# Reading an Antibody Interface One Mutation at a Time

The target is an HPr-rel-A system PqqD family peptide chaperone from Oxalobacteraceae, or possibly one domain of it.

Target sequence: MSKPMIWHIISPLSLHMRVWGNEAVAYDALSGNTHLLSLAAAQVLAKIREAPAHAASLAQVLTDLAPGESIDESHAKLEAILAELAGIFLITPAAP

The binder is an antibody Fv, starting from these chains: VH: EVQLVESGGGLIQPGGSLRLSCVVSGFTSKKYFDSWIRQAPGKGLEWVSVIYDNGDTYYADSVKGRFTISRDSSQNTLYLQMNSLRAEDTAVYYCARDSIFEAAWGQGTLVTVSS VL: DIQMTQSPSPLSASVGDRVTITCQASQDIKEFLNWYQQKPGKAPKLLIHDNDTLQAGVPSRFSGSGSGTDFTFTISSLQPEDIATYYCQQEYNHKATFGGGTKVEIK

The site combines a strand surface (His16 to Trp20, Val25 and Tyr27), the loop at Gly21, and a helix face running from Ala42 to Glu50. Binder residues carry H: for the heavy chain or L: for the light chain, while target residues have no prefix. Numbering is sequential along each chain and follows no antibody scheme.

All structures and outcomes here are computed, and none has been checked by experiment. Each variant is made from the best design so far, called the working design, and compared with it.

## 1. H:Y52K

Problem: H:Tyr52, in CDR-H2, lies against Trp20 and Gly21. Can H:Y52K be regarded as beneficial for predicted engagement of the target?

Solution: No, it is predicted to be severely detrimental, and the starting design stays. The variant has no reliable modelled placement, so its contacts cannot be read. A flexible, charged lysine is probably a poor substitute for a ring on this uncharged patch.

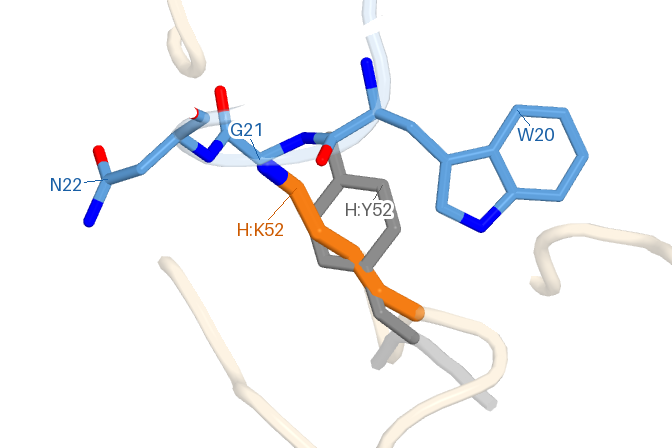
H:Y52K near Trp20, Gly21 and Asn22, with the variant laid onto the earlier pose, the old side chain gray, the new one orange and target residues blue. Throughout, dashed lines are the polar contacts of just the one model drawn; the text counts only contacts that most of the models share.

## 2. L:H49T

Problem: The framework residue L:His49 hydrogen-bonds to the Met17 backbone and to Arg18, which it also rests against. How should L:H49T rank against the working design in predicted binding?

Solution: Above it, so the mutation is carried forward. Threonine still touches Arg18 but makes neither hydrogen bond, and a few contacts disappear elsewhere. These losses do not explain the gain, though a smaller residue may give Arg18 more room.

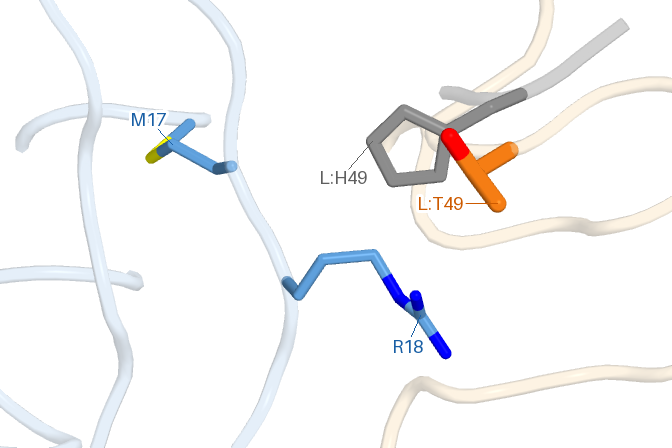
L:H49T beside Met17 and Arg18.

## 3. L:E31W

Problem: L:Glu31, in CDR-L1, forms a salt bridge with Arg49. Indicate whether L:E31W raises, lowers or preserves predicted binding.

Solution: It lowers it sharply and is discarded. Tryptophan trades the salt bridge for contact with Met17 and Ala46. Although H:Asp98 and H:Ile100 gain contacts, L:Thr49 leaves Arg18, L:Asp50 no longer nestles against Met17, and L:Thr53 loses its hydrogen bond to His16. The bulky ring seems to unseat its light-chain neighbours.

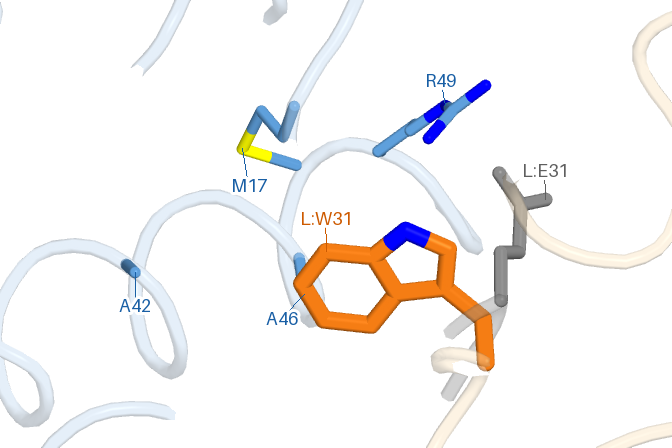
L:E31W among Met17, Ala42, Ala46 and Arg49.

## 4. L:K30L

Problem: L:Lys30, also in CDR-L1, leans on Ala46 and Lys47. Can L:K30L be regarded as beneficial for modelled engagement?

Solution: Yes, it is predicted to be beneficial, and it joins L:H49T in the working design. Leucine keeps both contacts and adds Gln43, while L:Glu31 gains a hydrogen bond to the Glu50 backbone, despite nearing its like charge. Leucine probably suits the helix's nonpolar atoms and removes a positive charge from beside Lys47.

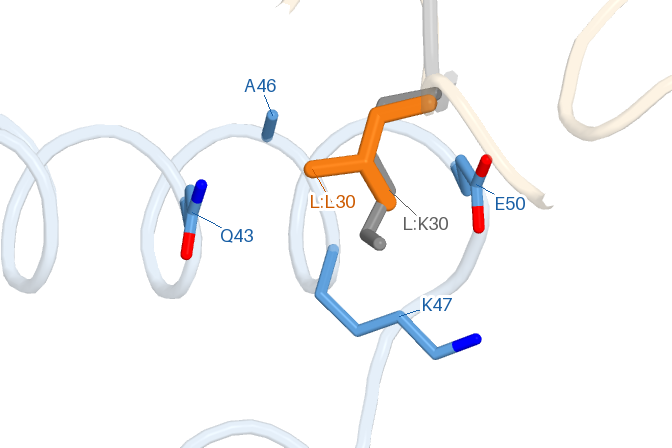
L:K30L facing Gln43, Ala46, Lys47 and Glu50.

## 5. L:L30D

Problem: L:Leu30 now covers Gln43, Ala46 and Lys47. Where should L:L30D rank in predicted binding?

Solution: Below the working design, so leucine stays. Aspartate touches Ala46 and forms a salt bridge with Lys47, but it sits near the negative Glu50, and the backbone hydrogen bond from L:Gly68 to Glu50 is lost. One ion pair apparently cannot repay the repulsion and reduced packing.

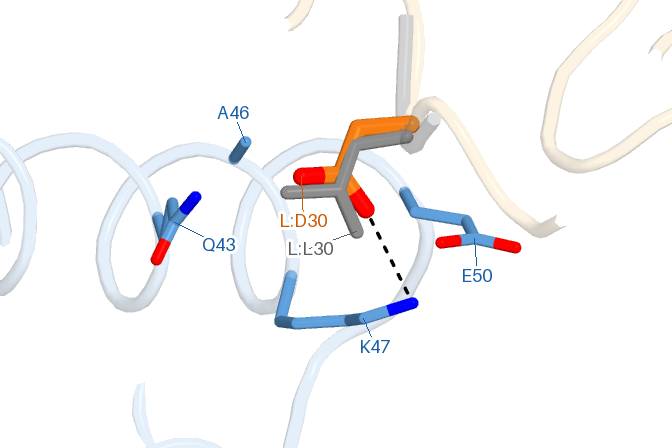
L:L30D facing Gln43, Ala46, Lys47 and Glu50.

## 6. L:E31A

Problem: L:Glu31 touches Arg49 and Glu50, pairing with the former's charge and hydrogen-bonding to the latter's backbone, close to its acidic group. Does L:E31A raise, lower or preserve predicted binding?

Solution: It roughly preserves it, and the working design keeps glutamate. Alanine only grazes Arg49, and the L:Gly68 bond to Glu50 goes too. Relief from repulsion may offset the lost attractions. Since the salt bridge appears dispensable, tryptophan's earlier penalty more likely came from its size.

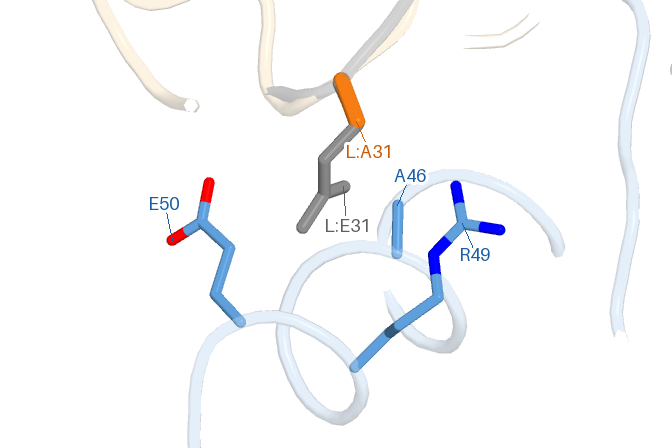
L:E31A near Ala46, Arg49 and Glu50.

## 7. H:I100N

Problem: H:Ile100, in CDR-H3, sits against Val25 and Tyr27. Can H:I100N be regarded as beneficial for predicted engagement?

Solution: No, it is detrimental in the model and is dropped. Asparagine makes a backbone hydrogen bond to Arg18 but loses both nonpolar contacts. This part of the sheet seems to prefer a hydrophobic partner.

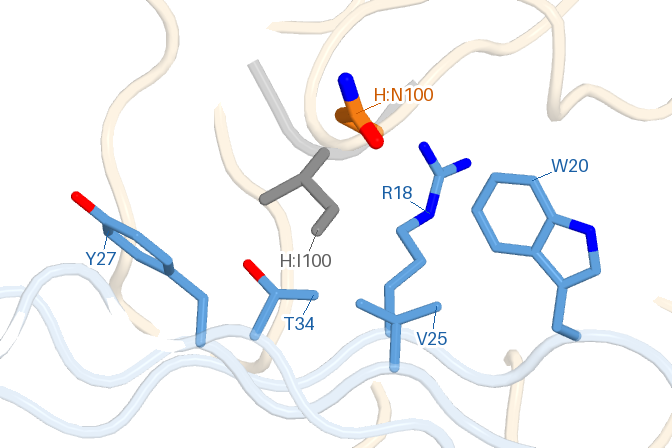
H:I100N near Arg18, Trp20, Val25 and Tyr27.

## 8. H:F33L

Problem: H:Phe33, in CDR-H1, contacts Arg18 and Trp20. How should H:F33L rank in predicted binding?

Solution: Far below the working design, which is unchanged. Leucine reaches only Trp20, and although H:Ile100 gains contact with Arg18, H:Asp98 loses its salt bridge to it. The flat phenyl ring may help hold the arginine among its partners.

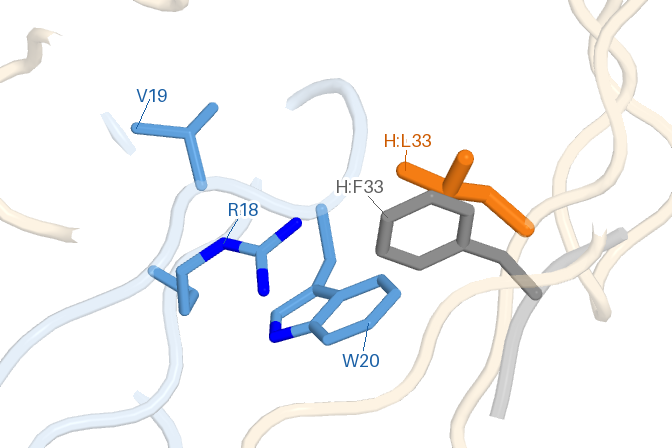
H:F33L beside Arg18, Val19 and Trp20.

## 9. H:Y52M

Problem: In the working design, H:Tyr52 touches Trp20 and Gly21 and hydrogen-bonds to the Gly21 backbone. Indicate whether H:Y52M raises, lowers or preserves predicted binding.

Solution: It lowers it greatly, so tyrosine remains. Methionine touches the same residues without the hydrogen bond. Proximity alone seems insufficient, and the missing ring, hydroxyl or both may account for the drop.

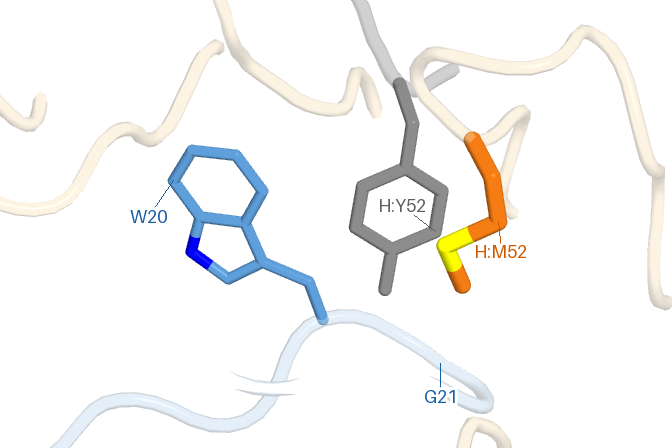
H:Y52M against Trp20 and Gly21.

## 10. H:F33Y

Problem: Return to H:Phe33 and its contacts with Arg18 and Trp20. Is H:F33Y beneficial for modelled engagement?

Solution: No, it is predicted to be strongly detrimental and is set aside. Tyrosine keeps only Trp20, the H:Tyr52 bond to Gly21 disappears, and L:Phe32 leaves Met17. The added hydroxyl probably shifts the pose. Together with leucine, this suggests that the position needs a precise shape.

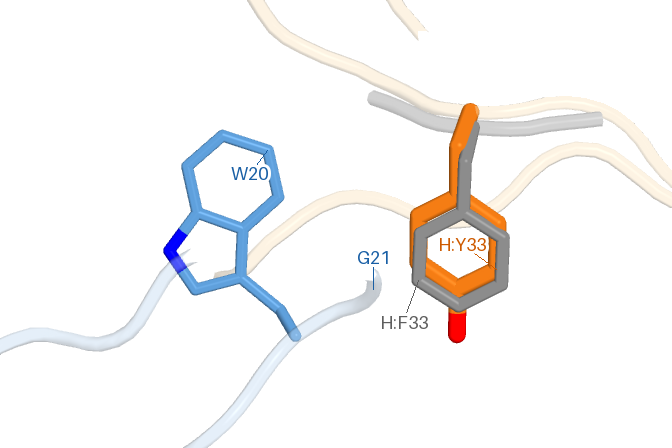
H:F33Y near Trp20 and Gly21, with the old binder laid onto the new pose.

## 11. H:D98Y

Problem: H:Asp98, in CDR-H3, forms a salt bridge with Arg18. Where should H:D98Y rank in predicted binding?

Solution: Below the working design, so aspartate is retained. Tyrosine merely brushes Arg18 and Trp20. It likely gives up a useful charge pair without gaining much packing.

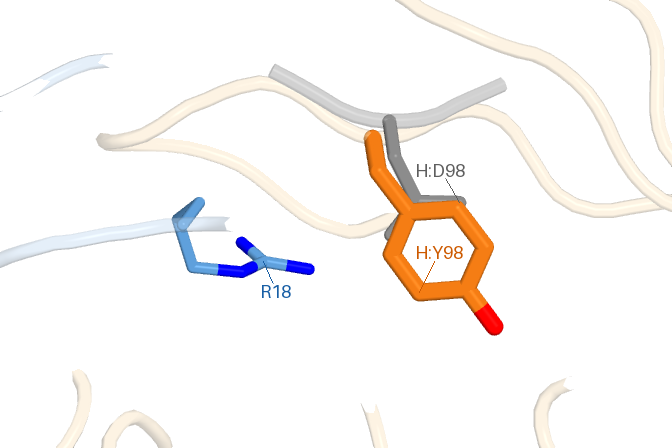
H:D98Y beside Arg18.

## 12. L:Y92F

Problem: L:Tyr92, in CDR-L3, rests on Gln43. Does L:Y92F raise, lower or preserve predicted binding?

Solution: It raises it, and the working design takes it on alongside L:H49T+L:K30L. Phenylalanine keeps the Gln43 contact, while H:Asp98 and H:Ile100 both close in on Arg18. The hydroxyl was no longer hydrogen-bonding to the target, so its removal may cost little and let the interface settle.

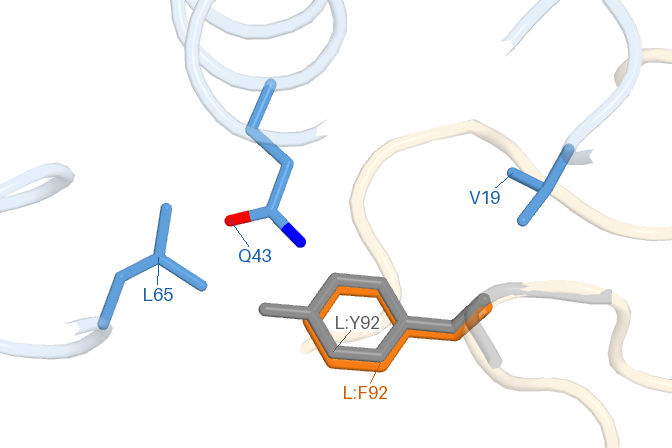
L:Y92F near Val19, Gln43 and Leu65.

## 13. H:I100P

Problem: H:Ile100 now contacts Met17, Arg18 and Val25. Can H:I100P be regarded as beneficial for predicted engagement?

Solution: No, it is computed to be detrimental, and isoleucine stays. Proline touches Trp20 and Val25 but loses Met17 and Arg18, while H:Lys31 exchanges its Val25 contact for a salt bridge with Glu23. Though nonpolar, proline probably lacks the reach and may constrain the loop.

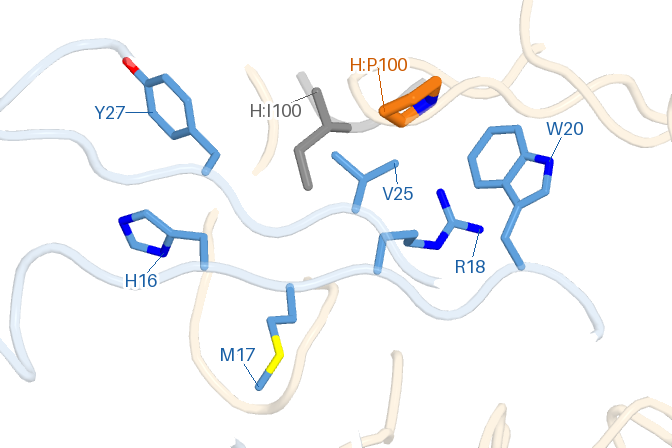
H:I100P near Met17, Arg18, Trp20 and Val25.

## 14. H:Y52I

Problem: H:Tyr52 still lies on Trp20 and Gly21, bonded to the latter's backbone. How should H:Y52I rank in predicted binding?

Solution: Below the working design, so it is not kept. Isoleucine touches both residues but cannot supply the hydrogen bond. H:Tyr58 and L:His94 reach Gly21 and H:Ile100 regains Tyr27, while H:Lys31 and H:Asp98 lose packing. The new contacts may compensate in part.

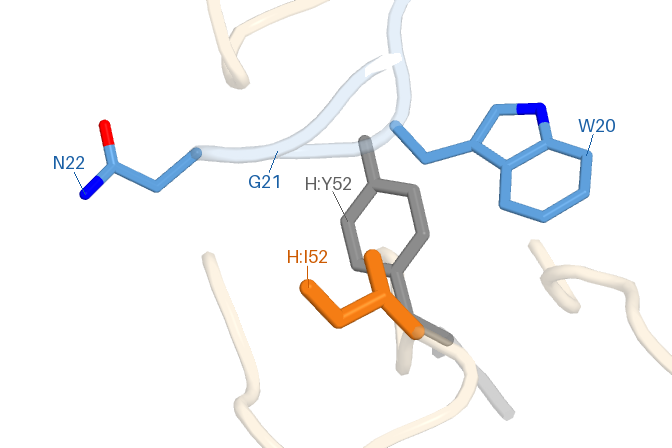
H:Y52I beside Trp20, Gly21 and Asn22.

## 15. H:Y52L

Problem: Take the same H:Tyr52, with its Trp20 contact and Gly21 hydrogen bond. Indicate whether H:Y52L raises, lowers or preserves predicted binding.

Solution: It lowers it steeply and is discarded. Leucine touches only Gly21. L:Glu91 gains Val19, but H:Lys31 and H:Asp98 again lose packing. Losing Trp20 may separate leucine from isoleucine, yet methionine kept that contact and also fell far. What every replacement lacks is tyrosine's ring and hydroxyl.

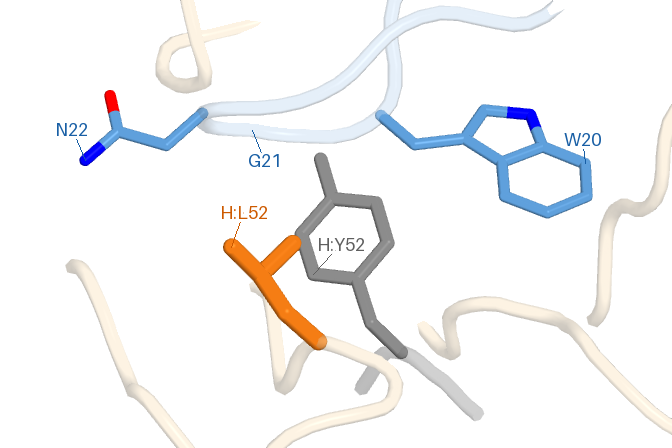
H:Y52L beside Trp20, Gly21 and Asn22.

## What this target wants

The best design overall is L:H49T+L:K30L+L:Y92F, predicted to bind far better than the starting design, with a confidently modelled interface.

Its sequences: VH: EVQLVESGGGLIQPGGSLRLSCVVSGFTSKKYFDSWIRQAPGKGLEWVSVIYDNGDTYYADSVKGRFTISRDSSQNTLYLQMNSLRAEDTAVYYCARDSIFEAAWGQGTLVTVSS VL: DIQMTQSPSPLSASVGDRVTITCQASQDILEFLNWYQQKPGKAPKLLITDNDTLQAGVPSRFSGSGSGTDFTFTISSLQPEDIATYYCQQEFNHKATFGGGTKVEIK

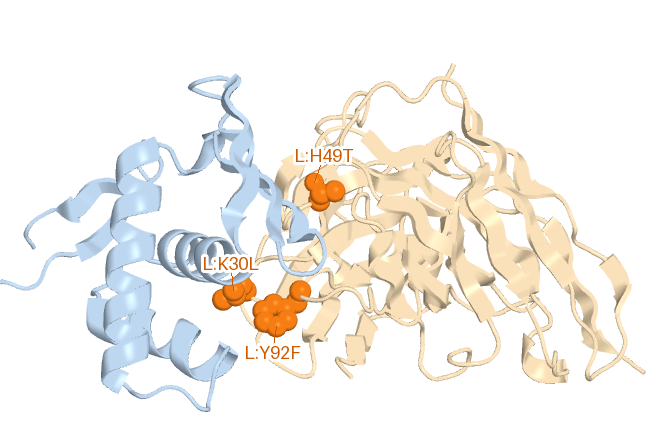
The whole final complex, with the target pale blue, the binder pale orange and side chains that differ from the start as orange spheres.

Around Trp20, the predictions favor phenylalanine at H:33 and tyrosine at H:52, which also bonds to the Gly21 backbone. On the strands, they favor aspartate at H:98 to pair with Arg18, hydrophobic isoleucine at H:100, and small threonine over histidine at L:49. Along the helix, they favor nonpolar side chains, leucine at L:30 and phenylalanine at L:92, while L:31 accepts glutamate or alanine.

The model also pairs L:Glu91 with Arg18 and L:Asp50 with Arg49, and places L:Phe32 against Met17, Val19 and Ala46, but no variant tests these positions.

The predictions disfavor nonaromatic replacements at H:33 and H:52, tyrosine at H:33 or H:98, asparagine or proline at H:100, a charge at L:30, and a bulky ring at L:31.